Side chain swaps in a nanobody against an archaeal proteasome assembly chaperone

An arginine on one of the target's helices stood out at this site, touched by both CDR2 and CDR3 of the nanobody and surrounded by glutamates, leucines and phenylalanines. The target was a proteasome assembly chaperone family protein from Thermoproteota, possibly a single domain of it. All structures and outcomes here came from computational prediction, and none was measured.

Target sequence: MSYRPIYEEEYDGLVYLEYKQVRVEKPSFMILGLPDAGLVGVIASTHLVRTLGMEEYGGIDSPKLMPPIAVINKGAPRPPLRLFHKDNIIVLVAETAIPPAAINTLSEFIIEYARRMSIDYLVSIVGLAAPNRLEIEKPSVYWLASSDEAKSLAEKLGVKMMNDGYLVGPYALVLKEAVRKRVNNLILLAEAFMDFPDPEAAAAVLQVLSKAIGKEVDVKKLLEEAEMIRLRMKELMKQTRQALSEMRRGYEYQPPLLYT

Starting nanobody: QVQLVESGGGLVQAGGSLRLSCAASGYTSSLKIVGWFRQAPGKEREGVAAMFDFSGGTLYADSVKGRFTISRDKGKNTVYLQMDSLKPEDTATYYCAAGTSSSLLSGFSHWGQGTQVTVSS

This is the structural model for those sequences.
């Protein structure tokens, strides 16, 4: 347990912190657990960190852009965005909603960090809001890719590409920046509730992610604890809804104005 | 076994209110999720509202948010749907449903017979 970072860096109003140096083995994966529809990314990434026994090594904060929240973990203060590592995998987990003012800067930093670390695949775990989610027993998983390399990985997973629509929020900006900066970004999207925590959607994505990273991820305990997770995630879901509500106005579920 | 019986449907003018009740009997302690679904003639059945037993979490279809409220009285083994500001589009047969698992992967396993709600303009 480290109380003081060994390295700090400012990036356009964000503060990146390291408590220890890590070496990410190849082929390397960086998994993003940012809050969005159903908190699918947060739930999936938190479970992944626990299941793999990953070790916290750093995080991201912003005195000006993030809420005045300290995460207390085993008596130590941690930033609201936490970084975990094991072997060839790093995971970014959000403990708070991402304020709209921070979304652009965070997205740019994530891509710059992935390039700096020579990450082979940046994987975004996204909730795809489904108005009929109550009627869906097994959420479908879809993919989007920023590159041919990410597409090649996705095509091995046995799930369908998302053809048309809008992606809104921090994951959208990460995807756009990944295309521009030639970072392999694979997005996995599970059908989910918009404004209600969705551990079942997270379980569906984790089973697909397990294939992508080549590591077994058991979802049994996640599903057994679904109601406890919903209780714990209630406030984060509310904050996420507020942060994203203006950006989502009218875009979800709509096809683009021009079909091809 | 679990049996669900709806009541409280009827004819109401637009802007009015109705309260649907769902009486649950049998092994009701096994119910971990309860909800309401509806089906208009010629349309697919759609989810209206659901409530999880342990967390108490509720969720609603976008079309009814702010107008409908699901609640449960465990002492009376009854699930309610309060429907306010009713619109002609709300006309449908309303079904009470319940499941024995808090996981949506198991789906809703128990269904009532339905009660008709008709909203006139």

Numbering runs sequentially along each chain, without an antibody scheme. The arginine was R230, with target E227, L134 and E200 also on helices and F193 and F196 in loops. Each variant was compared with the parent sequence, meaning the best design up to that point.

The first swap was L to K at position 105 in CDR3, where leucine lay against target K138, E200 and L223. Predicted binding was much weaker, and no reliable pose emerged. A long, positively charged side chain may have sat badly between K138 and the nonpolar L223, despite the nearby glutamate.

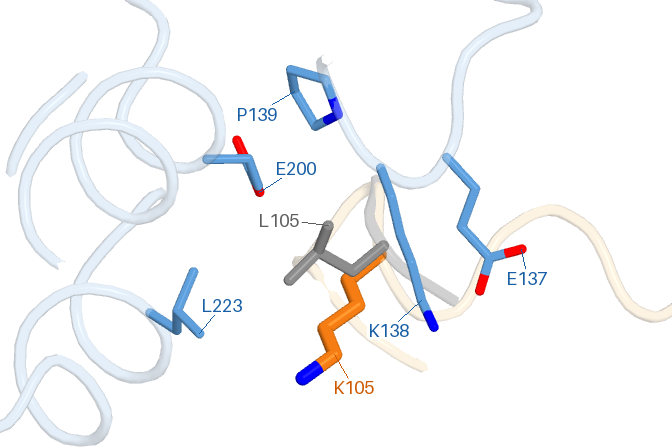
L to K at position 105 near target K138, E200 and L223, with the old side chain gray, the new one orange and target residues blue. Throughout, dashed lines are the polar contacts of just the one model drawn; the description keeps to bonds found in a majority of the models.

Next came S to V at position 55 with G to K at position 57, both in CDR2. The serine hydrogen-bonded to target E227 through side chain and backbone, while the glycine grazed F196. Computed binding went down sharply, leaving the pose uncertain. Losing the hydroxyl or crowding the glycine's position could each have been responsible.

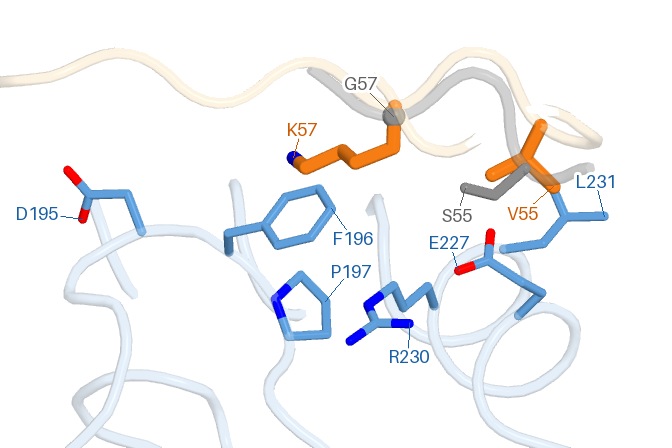
S to V at position 55 and G to K at position 57, overlaid on the earlier pose near target F196, E227 and R230.

Another variant combined L to M at position 59 in CDR2 with S to A at position 102 in CDR3. The leucine touched target L134, F193 and F196; the serine rested on E227 and made a backbone hydrogen bond to R230. The pair was expected to hurt. Without a dependable pose, neither swap could be singled out.

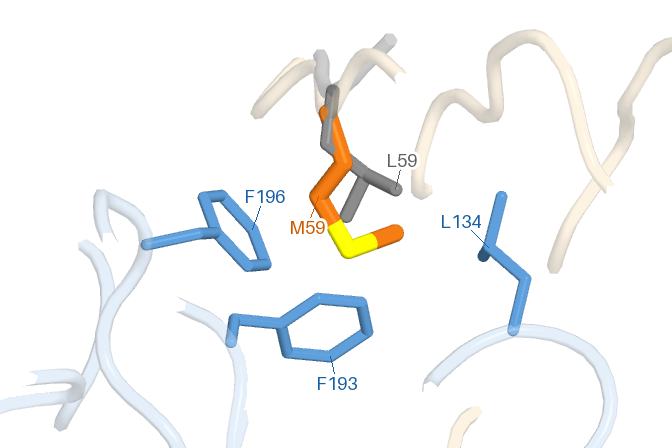
L to M at position 59 beside target L134, F193 and F196.

L to I at position 104 altered a CDR3 leucine that touched target F193 and E200 and hydrogen-bonded to E200 through its backbone. The predicted effect was negative, and the pose was unsettled. Isoleucine is similarly hydrophobic but branches closer to the backbone, which suggested that shape mattered here.

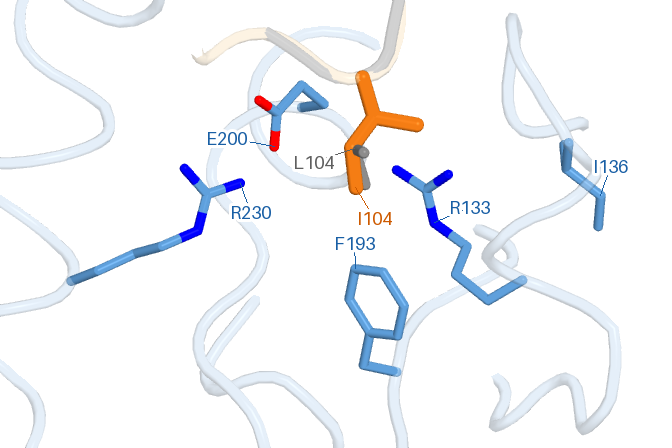
L to I at position 104 near target F193, E200 and R230.

In CDR2, F to H at position 52 replaced a ring nestled against target F196, E227 and R230. This was predicted to be strongly deleterious, with no trustworthy placement of the nanobody. The smaller, more polar histidine probably made a poor partner for F196 and the aliphatic stem of the arginine.

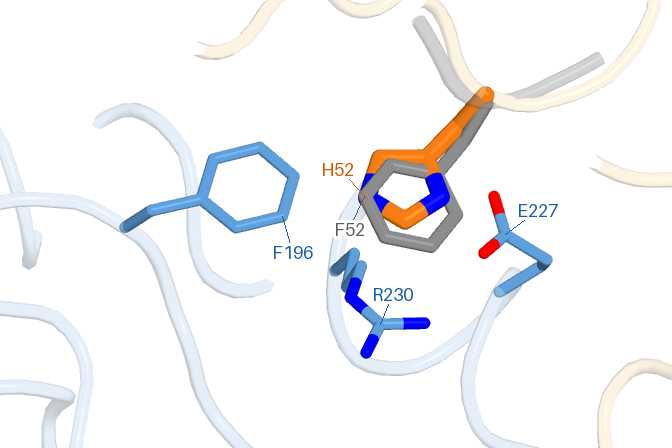
F to H at position 52, overlaid on the earlier pose with target F196, E227 and R230.

F to Y at position 108 added a hydroxyl to a CDR3 ring that touched target L134. Computed binding fell steeply, and the pose was unreliable. The hydroxyl may have lacked room or a polar partner, although the contacts could not establish that.

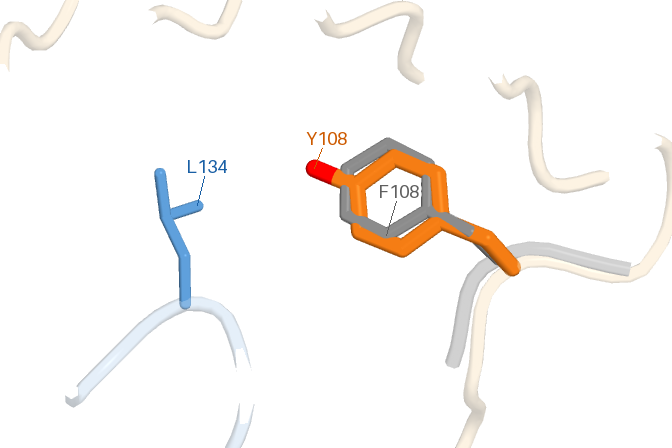
F to Y at position 108, overlaid on the earlier pose beside target L134.

F to N at position 54 removed a CDR2 ring lying on target E227 and M228. Predicted binding was weaker. Asparagine still touched E227 and formed a backbone hydrogen bond to it, but no longer reached M228. The bond apparently did not make up for the lost nonpolar surface.

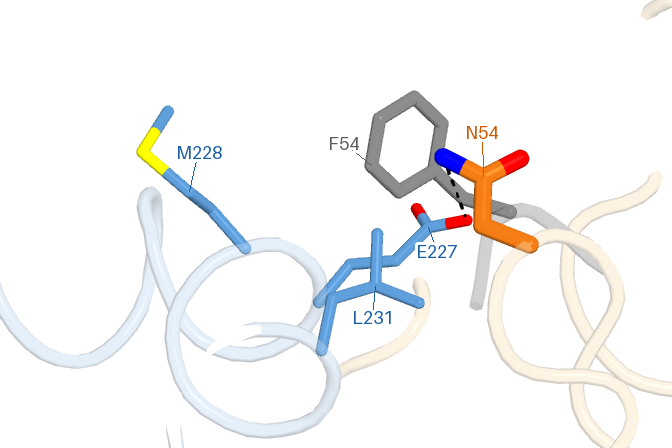
F to N at position 54 with target E227, M228 and L231.

L to Y at position 104 revisited the leucine on target F193 and E200. This swap was expected to hurt. Tyrosine kept the E200 contacts, reached L134 and hydrogen-bonded to its backbone, but left F193, while nanobody A50 lost touch with L134. Packing against F193 seemed more valuable than the added bond.

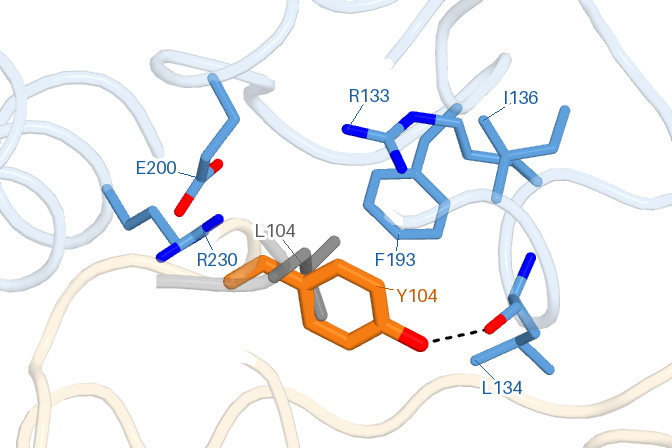
L to Y at position 104 near target L134, F193 and E200.

L to I at position 59 was then paired with S to G at position 102. The leucine sat on target L134, F193 and F196, and the serine met E227 and R230. Computed binding went up, and this became the parent sequence. Isoleucine retained the leucine's partners, while glycine gave up E227 but kept the backbone bond to R230. A better fit at 59 or a freer backbone at 102 might have helped, but neither swap was tested alone.

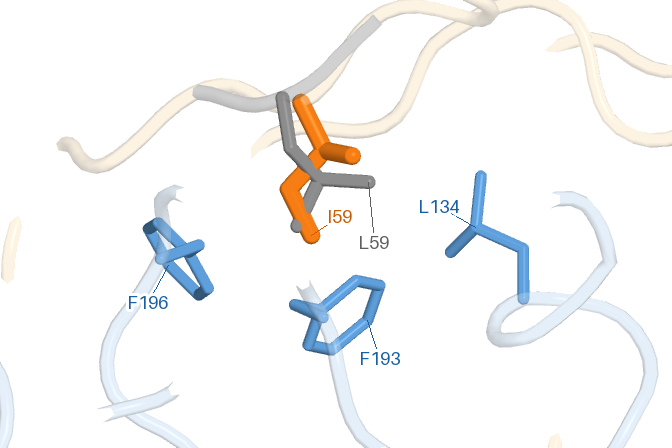
L to I at position 59 beside target L134, F193 and F196.

L to N at position 104 put an amide in place of the leucine contacting target F193 and E200. The predicted effect was strongly negative. Asparagine only brushed E137, losing both the packing and the backbone bond. Together with the isoleucine and tyrosine results, this pointed to a need for leucine's shape as well as its hydrophobicity.

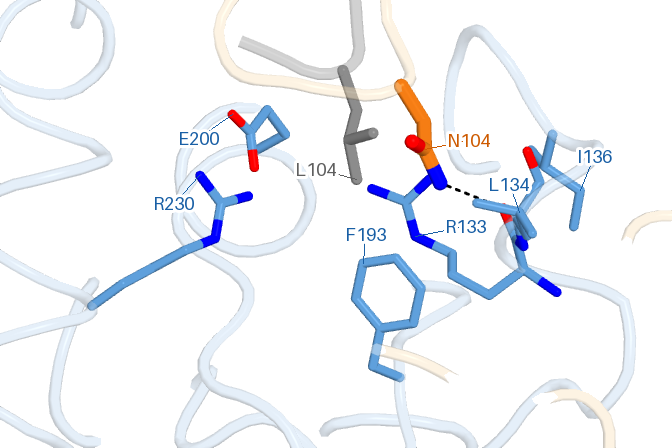
L to N at position 104 near target F193, E200 and R230.

L to V at position 105 shortened the side chain touching target K138, E200 and L223. It was predicted to be neutral, so the parent sequence stayed. Valine kept E200 and L223 while losing K138, implying that the lysine contact contributed little.

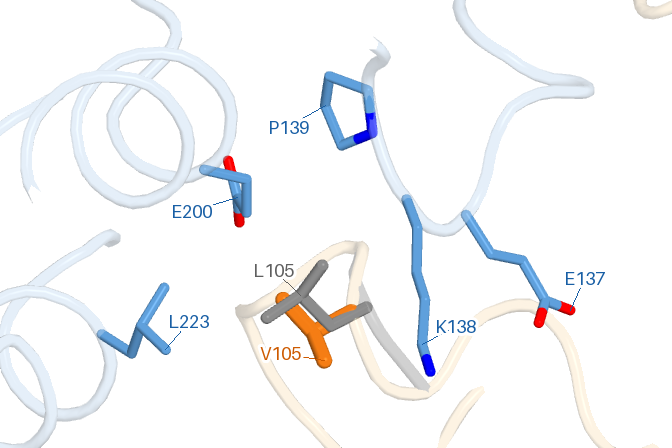
L to V at position 105 with target K138, E200 and L223.

L to A at position 105 cut the same leucine, still against target K138, E200 and L223, to a methyl group. Predicted binding was stronger, and the swap was kept. Alanine only skimmed E137, E200 and L223, and nanobody I59 lost contact with L134. Fewer contacts did not explain the gain, but a small residue may have let CDR3 settle more easily, consistent with the valine and lysine results.

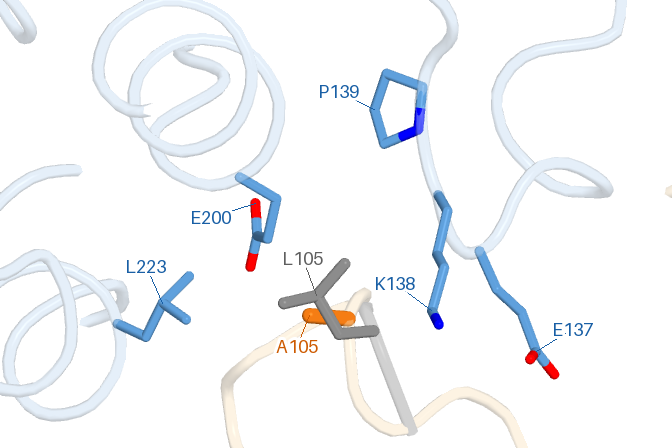
L to A at position 105 with target E137, E200 and L223.

F to Y at position 52 came with G to Y at position 102. The phenylalanine touched target F196, E227 and R230, and the glycine's backbone bonded to R230. Computed binding dropped a long way, with no credible pose. Either the added hydroxyl or the bulky replacement for glycine could have crowded the arginine.

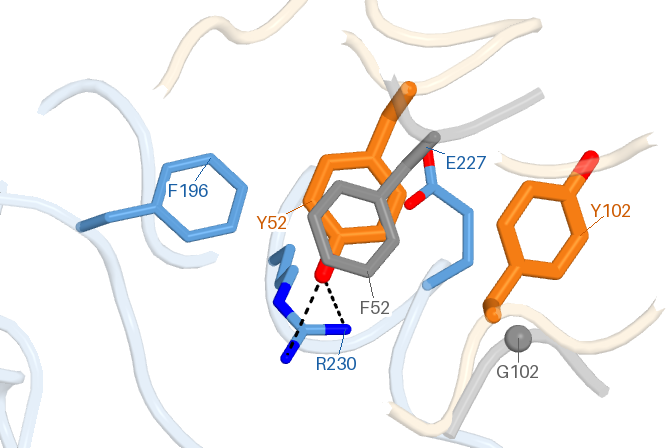
F to Y at position 52 and G to Y at position 102 near target F196, E227 and R230.

G to T at position 99 changed a CDR3 residue with no consistent target contact. It was predicted to be beneficial and joined the parent sequence. Threonine made no steady contact either, but nanobody S55 now packed against target R230 and A105 against L223, while F108 left L134. The effect was presumably indirect, perhaps through a stiffer or reshaped loop.

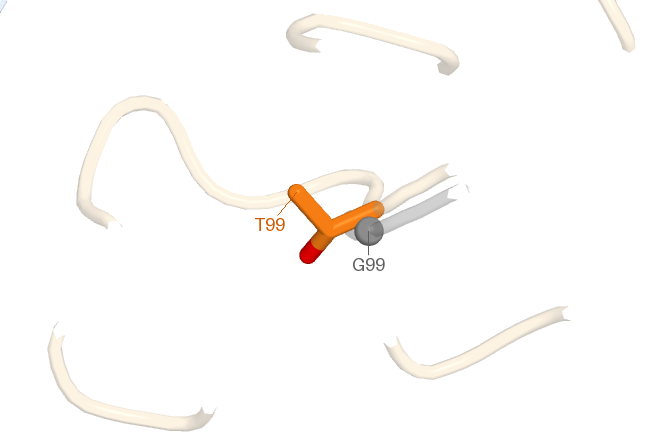
G to T at position 99, with no target residue close enough to draw.

F to L at position 52 exchanged the ring on target F196, E227 and R230 for an aliphatic side chain. Predicted binding was far weaker. Leucine held F196 and R230 but lost E227, and nanobody S55 lost its side chain hydrogen bond to E227 and its packing on R230 and L231. Nanobody F37 and F108 gained contact with L134 without compensating. The phenyl ring probably helped position the rest of CDR2.

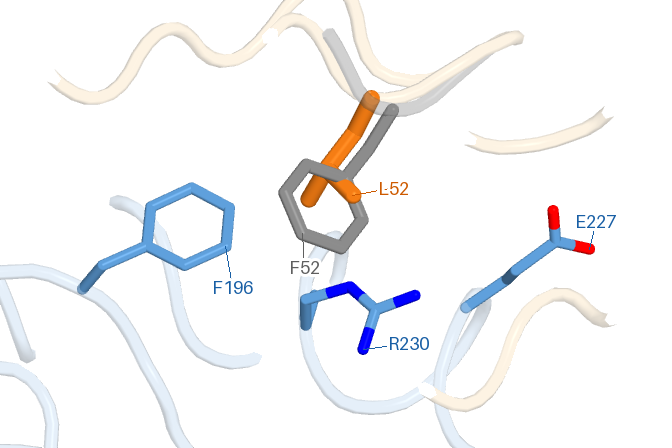
F to L at position 52 with target F196, E227 and R230.

S to H at position 103 was combined with L to P at position 104. Both original residues touched and hydrogen-bonded to target E200, and the leucine also met F193. The pair was expected to hurt badly and gave no reliable pose. Proline cannot donate a backbone hydrogen bond and histidine is much bulkier than serine, so either could have disrupted the E200 contacts.

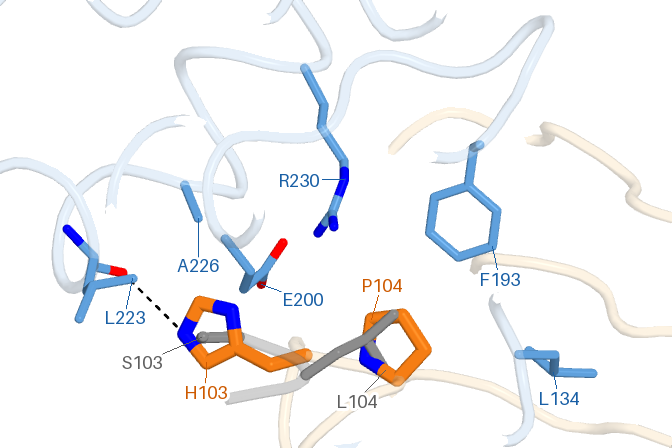
S to H at position 103 and L to P at position 104 near target F193, E200 and R230.

The best design carried I59, T99, G102 and A105. Its predicted binding was much stronger than that of the starting nanobody, with a confidently modelled interface.

Final nanobody: QVQLVESGGGLVQAGGSLRLSCAASGYTSSLKIVGWFRQAPGKEREGVAAMFDFSGGTIYADSVKGRFTISRDKGKNTVYLQMDSLKPEDTATYYCAATTSGSLASGFSHWGQGTQVTVSS

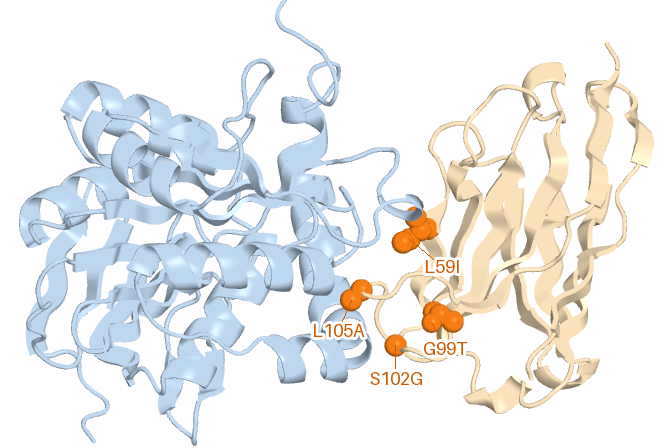
The final complex, with the target pale blue, the nanobody pale orange and side chains that differ from the start as orange spheres.

The predictions favored nonpolar packing supported by a few hydrogen bonds. In CDR2, that meant phenylalanine at 52 against target F196, E227 and R230, and another at 54 over E227, M228 and L231. In CDR3, it meant leucine at 104 against F193, with its backbone bonded to E200. Serines at 55 and 103 supplied hydrogen bonds to E227 and E200, though neither was changed alone. Isoleucine at 59, on F193 and F196, and glycine at 102, bonded to R230, were favored as a pair. Alanine at 105 beside L223 and threonine at 99, away from the target, each raised computed binding. The predictions argued against lysine at 105, tyrosine at 108, asparagine at 54, and every replacement tried at 52 and 104, even the seemingly conservative ones.